# Reshaping an antibody interface against an Ekhidna toxin

The starting design is an antibody Fv modelled against a toxin from Ekhidna. Its heavy chain (HC) and light chain (LC) are each numbered sequentially, without an antibody numbering scheme.

Target sequence: MGLNEGYILSEPAENDLDDIFFYSLQYGDKPAVDYQEKLISTFKRLGKYPNSGITRDDIRKGLRQTISEKHAIFYRIRDGYVFILRILHHSRDVERYF

Starting design: VH: QVQLQESGPGLVKPSETLSLTCTVSGGSRYSIISKRGWIRQPPGKGLEWIGSISFIGNTVYNPSLKSRVTISVDTSKNQFSLKMNSMTAADTAVYYCARLSRFNDSSDPTQTIRVFEYWGQGTLVTVSS VL: QSALTQPPSVSGAPGQRVAISCTGSSADIDSIIYFHWYQQLPRTAPKLLIYGNSNRPSGVPDRFSGSQSGTSASLVITGLQPEDEADYFCQSSDTFNGLHVFGTGTKVTVL

Predicted complex (target, then binder):
Amino acid sequence: MGLNEGYILSEPAENDLDDIFFYSLQYGDKPAVDYQEKLISTFKRLGKYPNSGITRDDIRKGLRQTISEKHAIFYRIRDGYVFILRILHHSRDVERYF
Amino acid sequence: QVQLQESGPGLVKPSETLSLTCTVSGGSRYSIISKRGWIRQPPGKGLEWIGSISFIGNTVYNPSLKSRVTISVDTSKNQFSLKMNSMTAADTAVYYCARLSRFNDSSDPTQTIRVFEYWGQGTLVTVSS
Amino acid sequence: QSALTQPPSVSGAPGQRVAISCTGSSADIDSIIYFHWYQQLPRTAPKLLIYGNSNRPSGVPDRFSGSQSGTSASLVITGLQPEDEADYFCQSSDTFNGLHVFGTGTKVTVL
């Protein structure tokens, strides 16, 4: 189980977040931290407003999406929590991951 | 080379809170973002995973212990900690801290394997009056 | 989830083959489960022996091998040596929810 605040990070989403952070370090420590904080802030907002992302039933039943900067955050609502499934760069072919 | 060391009291009274700290030393810059965890072993018995934490503080707990366990991280000190409330004699055990290593699955490159590769030496915690 | 089930003990003469089963894992539909194995010598921390079902870390002899079938895993030791006398634990990891479950442990005795 991930952090409280109405959201849970799946392990694939944690892996995506780590990869994004590691990639971002090439631009400096502060940009990497700032970007990560924006992503986490978006997770918290989703936990508070679970229906704020758009539906993506076209990809998989129950899937929802929101955008934060250069990444799409994919999630479901399960058992009263927002369950963050993946964090994918907007250039990625989403269907490969679902 | 990565090293982990547990520290904290060896004796805890029934109903009180256990507090342990693990200090991680060595390793690369990438090792900072590694997940860390706590595992315990009652004397002469098996291993039990307590929980894991990422460097951003995202936690996963063993469901059987979740109600009384808190794991936290202090990335500035390269430390992470365990607090376990309401200790009883059944909680007497060697407590290990460990670091998860991350590997790609060679048969499925889209999958990531996380495994407790680096372990501390363990610290015995006895719950007794 | 309850601990994974392992036989309490197995034994063999030097040079023989022993196998340890690990059963009882369950998974969410979104989950992939990996099995790992640890060797624990008396009064020491567990040492990673097999990860991701069948991979050996550097320094682990190739007489140790792991496999998975469905929700079960197996550790095989061939060419059994006296120093292999130890406790062995399987452990499952769930790639989706991050949960870990250890097995009950198996004592290997070298006769």

The Fv sits along a target helix with an acidic stretch and an aromatic patch. HC K35, R102 and R114 form salt bridges with target E11, E14, D18 and D19, while HC Y30, I33 and F55 cover target F21 and F22. LC F96 lies where the helix begins, beside the target's strands. All structures and outcomes here come from computation, and none is measured in an experiment. Each mutant is compared with the parent sequence, the best design up to that point.

## The rim and the aromatic patch

The first mutant, LC D30->S, changes a CDR-L1 aspartate that has no stable contact with the target. It ranks about level with the parent sequence, and D30 stays. Serine finds no partner either, so the position appears to matter little in this setting.

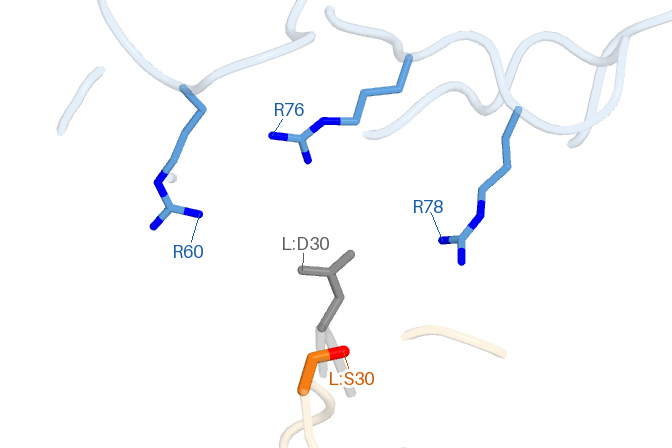
LC D30->S is shown near target R60, R76 and R78, with the old side chain gray, the new one orange and target residues blue. Throughout, dashed lines are the polar contacts of just the one model drawn; some don't hold up in repeat predictions, and the text doesn't count them.

HC N58->L replaces a CDR-H2 asparagine that rests against target E14 and hydrogen-bonds to it. The mutant ranks lower and is dropped. Leucine lies against target N4 and L9 instead, and LC F96 loses touch with target P12. The new packing probably cannot repay the lost hydrogen bond to a charged group.

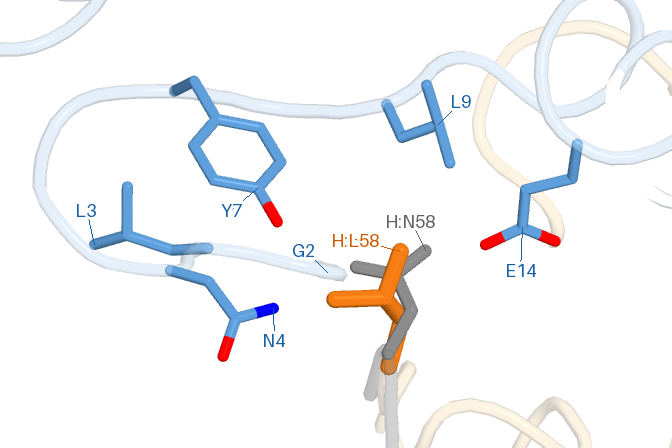
HC N58->L is shown with target N4, Y7, L9 and E14.

In CDR-H1, HC I33->Y alters a residue that leans on target F21. By the model, this mutant is more likely to bind, and it becomes the parent sequence. Tyrosine reaches both target F21 and F22, suggesting that a broad ring covers the aromatic pair better than a short, branched side chain.

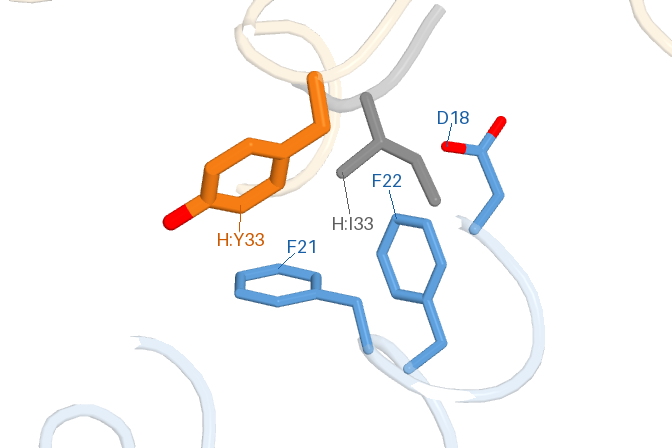
HC I33->Y is shown with target D18, F21 and F22.

## Along the acidic helix

HC N58->Y returns to the asparagine, which now touches target L9 and still hydrogen-bonds to E14. The result ranks lower, so N58 remains. Tyrosine contacts target I8, L9 and E14 and bonds to the L9 backbone. Although some contacts appear elsewhere, target E14 loses hydrogen bonds from both HC N58 and HC S54. As with leucine, leaving this carboxylate short of partners may be the cost.

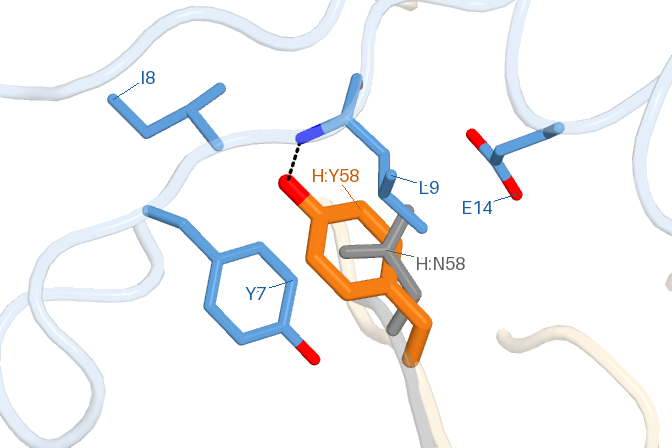
HC N58->Y is shown with target Y7, I8, L9 and E14.

HC T112->K puts a positive charge on a CDR-H3 residue that sits against target N15. This mutant also ranks lower and is set aside. Lysine keeps that contact and adds a salt bridge to target D19, but HC R102 loses its packing against N15. Because R102 already pairs with that aspartate, the lysine may simply compete with it.

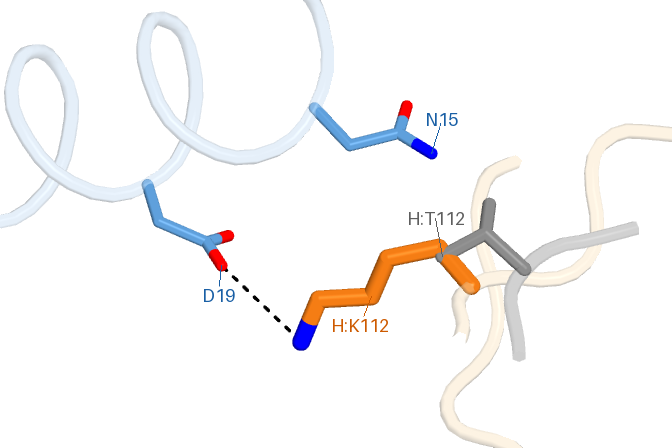
HC T112->K is shown with target N15 and D19.

The CDR-H1 lysine replaced in HC K35->H forms salt bridges with target E11 and E14. The model finds the mutant far less likely to bind, and lysine stays. Histidine touches target E14 and D18 and hydrogen-bonds to D18, but both salt bridges disappear. Being shorter and mostly uncharged, it is probably a poor match for this cluster of acids.

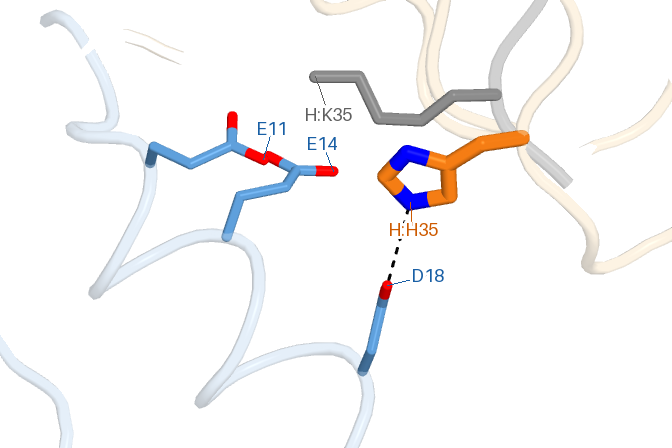
HC K35->H is shown with target E11, E14 and D18.

HC R102->S shortens the CDR-H3 arginine that pairs with target D19, lies along N15 and bonds to the N15 backbone. It ranks far lower and is discarded. The mutant cannot be placed reliably on the target, so its contacts are unknown. Serine presumably lacks both the reach and the charge to do the arginine's work.

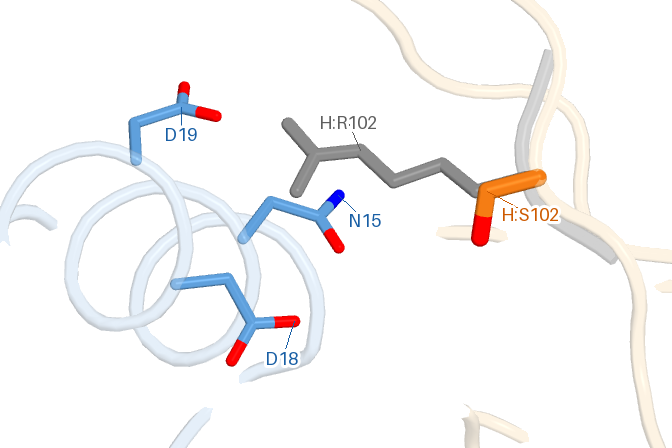
HC R102->S, laid onto the parent's pose, is shown with target N15, D18 and D19.

## The start of the helix and the surrounding CDR loops

LC F96->L changes a CDR-L3 ring that contacts target S10, P12, F83 and L85 while its backbone bonds to that of E11. The mutant ranks higher, and L96 is carried forward. Leucine retains the backbone bond and the contacts with target P12 and F83, while the heavy chain loses contacts with target I40 and G2. A smaller hydrophobic group may fit more easily, but the contacts alone do not explain the gain.

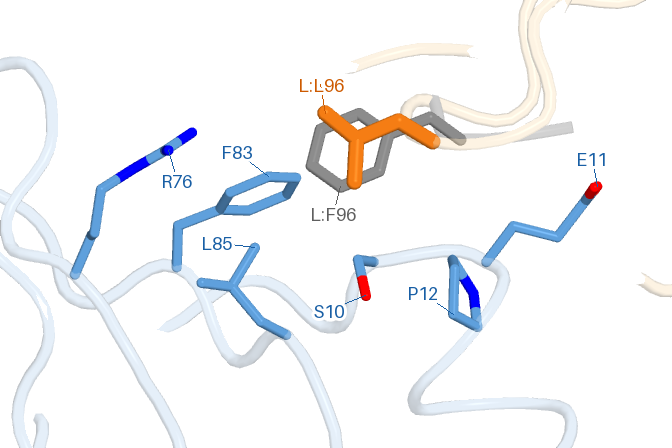
LC F96->L is shown with target S10, E11, P12, F83 and L85.

HC I32->R introduces a charge at a CDR-H1 position with no lasting target contact. The ranking is essentially unchanged, and the parent sequence keeps isoleucine. Arginine also fails to engage the target, which likely explains why such different side chains fare alike.

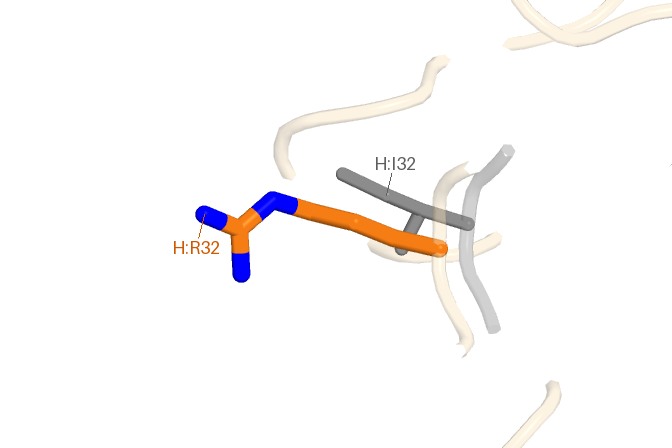
HC I32->R is shown with no target residue close enough to draw.

The next mutant combines HC Y33->F, HC R102->L and LC T95->Q. In the parent sequence, the tyrosine covers target F21 and F22, the arginine holds target N15 and D19, and the threonine only grazes target E11 and P12. The combination ranks far lower and is not kept. No dependable placement emerges. Losing R102 is a plausible cause, given the serine result, but the three effects cannot be separated.

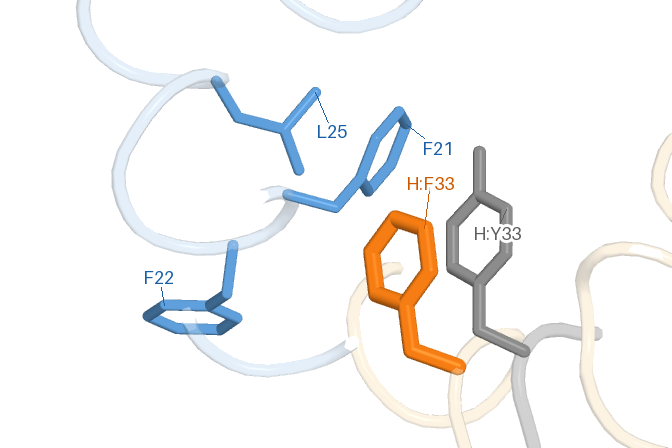
HC Y33->F is shown with target F21, F22 and L25.

LC G98->F adds a large ring where a CDR-L3 glycine just brushes target E11. Binding is much less likely by the model, so glycine stays. The prediction settles on no clear arrangement of the complex. A rigid, nonpolar ring may be hard to accommodate beside the target's backbone and acidic side chains.

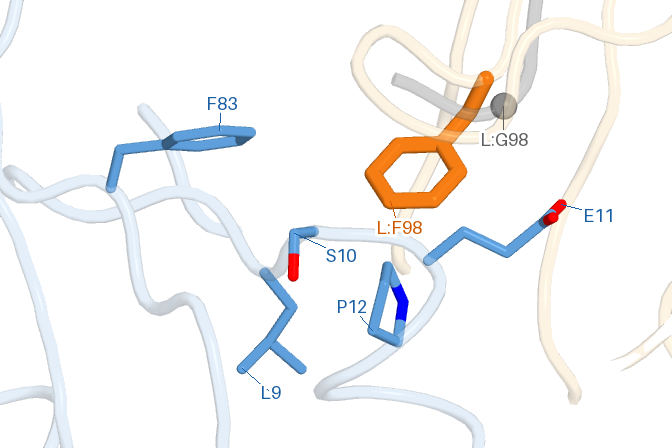
LC G98->F, laid onto the parent's pose, is shown with target L9, S10, E11, P12 and F83.

HC I32->R, LC I29->E and LC G98->Q are then made together. Neither isoleucine has a regular target partner, and the glycine only skims target E11. This mutant ranks higher, and all three substitutions enter the parent sequence.

HC R32 still makes no stable contact. LC E29 forms a salt bridge with target R76, and LC D30 now lies against that arginine too. LC Q98 fits against target S10 and E11 and hydrogen-bonds to E14 and the L9 backbone. Meanwhile, HC T110 and T112 gain backbone hydrogen bonds to target R86 and N15, HC K35 loses its bridge to target E11, and HC N58 gives up its bond to target E14. The new light-chain contacts are a likely source of the gain, although no single substitution can be credited.

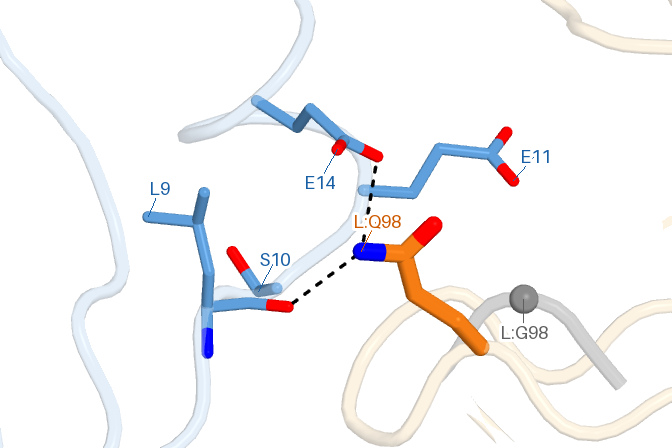
LC G98->Q is shown with target L9, S10, E11 and E14.

## The target's strands and the neighborhood of target E14

Another mutant joins HC T59->I, LC E29->D and LC Q98->R. The threonine lightly touches target M1, the glutamate pairs with target R76, and the glutamine links target L9 and E14. It ranks far lower, and none of the three is retained. Neither HC I59 nor LC D29 holds a contact, and LC D30 loses its packing against target R76. LC R98 forms a salt bridge with target E14 but lacks the bond to the L9 backbone. The shorter acid, the lost backbone bond or both could be responsible.

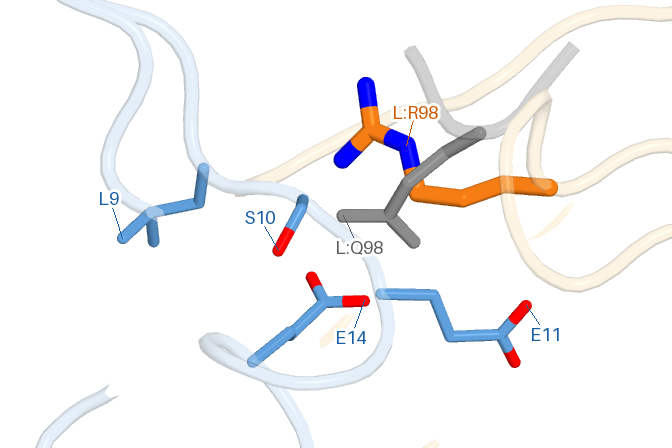
LC Q98->R is shown with target L9, S10, E11 and E14.

HC N58->Y is next combined with HC D108->N and LC E29->I. The asparagine now makes only glancing contact with target L9 and E14, the CDR-H3 aspartate has no steady partner, and the glutamate bridges to target R76. The model rates this mutant about as likely to bind as the parent sequence, which stands. HC Y58 meets target N4 and L9 and bonds to the L9 backbone, HC N108 stays unengaged, and LC I29 scarcely reaches target R60 and R78. A gain from tyrosine may be cancelled by the lost salt bridge.

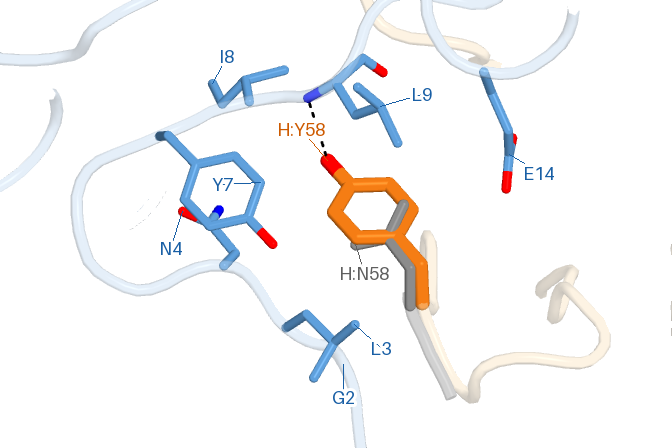
HC N58->Y is shown with target N4, Y7, I8, L9 and E14.

LC D30->S is tried again, now that the aspartate lies against target R76 and forms salt bridges with both R76 and R78. This time it ranks far lower, and D30 is preserved. Serine replaces none of these contacts. A substitution that was neutral in the starting design has become costly, apparently because the loop now engages the target's basic patch.

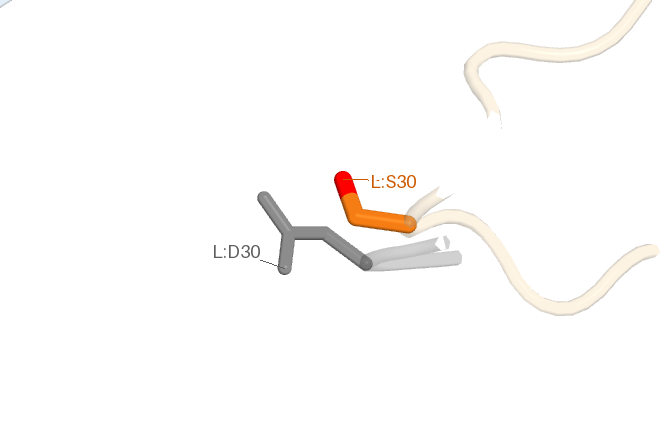
LC D30->S is shown with the old binder laid onto the new pose and no target residue close enough to draw.

LC Q98->E swaps an amide for a carboxylate at the residue that bonds to target E14 and the L9 backbone. The mutant is far less likely to bind by the model, so glutamine remains. There is no trustworthy structure to inspect. Glutamate is nearly the same size, however, which points to chemistry: when charged, its side chain cannot donate hydrogen bonds and would repel target E11 and E14.

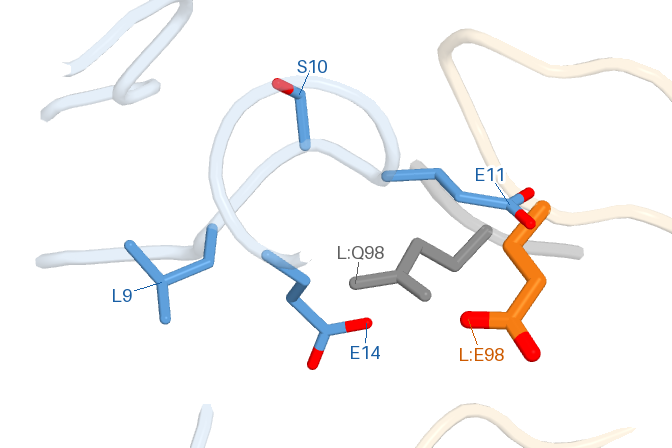
LC Q98->E is shown with target L9, S10, E11 and E14.

HC N58->Y now comes alone, replacing an asparagine that hardly meets target L9 and E14. It ranks higher and joins the parent sequence. Tyrosine lies against target Y7 and L9 and bonds to the L9 backbone, while HC R114 gains contact with target E14. With LC Q98 supplying a hydrogen bond to that glutamate, HC position 58 seems free to serve the strand. The result also suggests that HC D108->N, LC E29->I or both masked this benefit earlier.

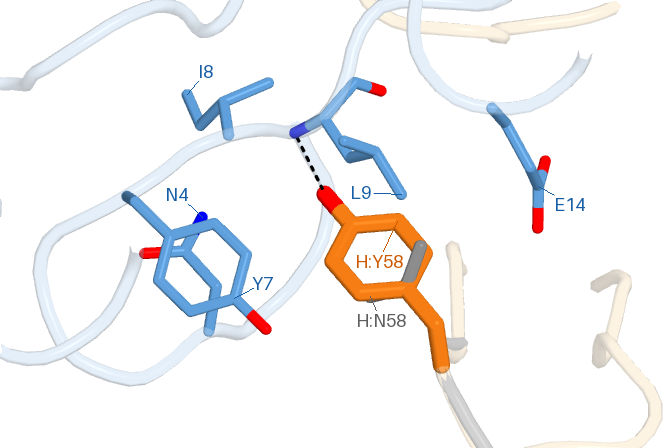
HC N58->Y is shown beside target N4, Y7, I8, L9 and E14.

LC L96->W enlarges a side chain that now rests on target F83 alone. The mutant ranks lower, and leucine stays. Tryptophan spreads across target R78, F83 and L85, but LC D30 loses its packing against target R76. Leucine has outranked both aromatic residues here, so extra bulk may crowd this corner even as it adds contacts.

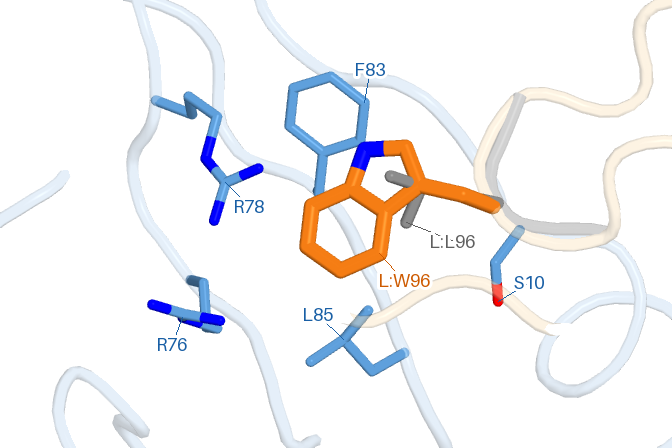
LC L96->W is shown with target S10, R76, R78, F83 and L85.

## The whole interface

The best design carries HC I32->R, I33->Y and N58->Y with LC I29->E, F96->L and G98->Q. It ranks far higher than the starting design, and its interface is predicted with confidence.

Best design: VH: QVQLQESGPGLVKPSETLSLTCTVSGGSRYSRYSKRGWIRQPPGKGLEWIGSISFIGYTVYNPSLKSRVTISVDTSKNQFSLKMNSMTAADTAVYYCARLSRFNDSSDPTQTIRVFEYWGQGTLVTVSS VL: QSALTQPPSVSGAPGQRVAISCTGSSADEDSIIYFHWYQQLPRTAPKLLIYGNSNRPSGVPDRFSGSQSGTSASLVITGLQPEDEADYFCQSSDTLNQLHVFGTGTKVTVL

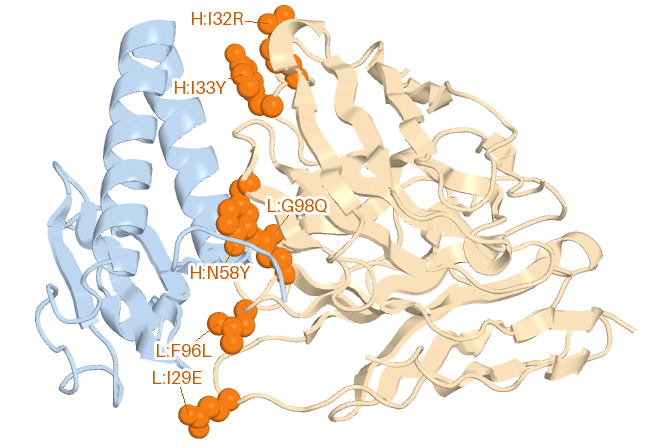
The whole complex is shown with the target pale blue, the binder pale orange and side chains that differ from the start as orange spheres.

Along the target's acidic helix, the predictions favor long, positive side chains: HC K35 for target E14, HC R102 for D19 and, though never varied, HC R114 for D18. They favor tyrosine at HC 33 over target F21 and F22, and a moderately sized hydrophobic residue at LC 96 against target F83. The basic patch of target R76 and R78 suits an acidic CDR-L1, most clearly LC D30. Support for LC E29 is weaker, and HC R32 shows no benefit alone. At LC 98, a neutral hydrogen-bond donor such as glutamine can link target E14 to the L9 backbone, and with that link present, tyrosine at HC 58 is favored against target Y7 and L9.

The predictions argue against removing the charges at HC 35, HC 102 or an engaged LC 30, adding lysine at HC 112, placing a large ring at LC 96 or LC 98, or putting an acid at LC 98. Extra packing is also disfavored when it costs target E14 its polar partners.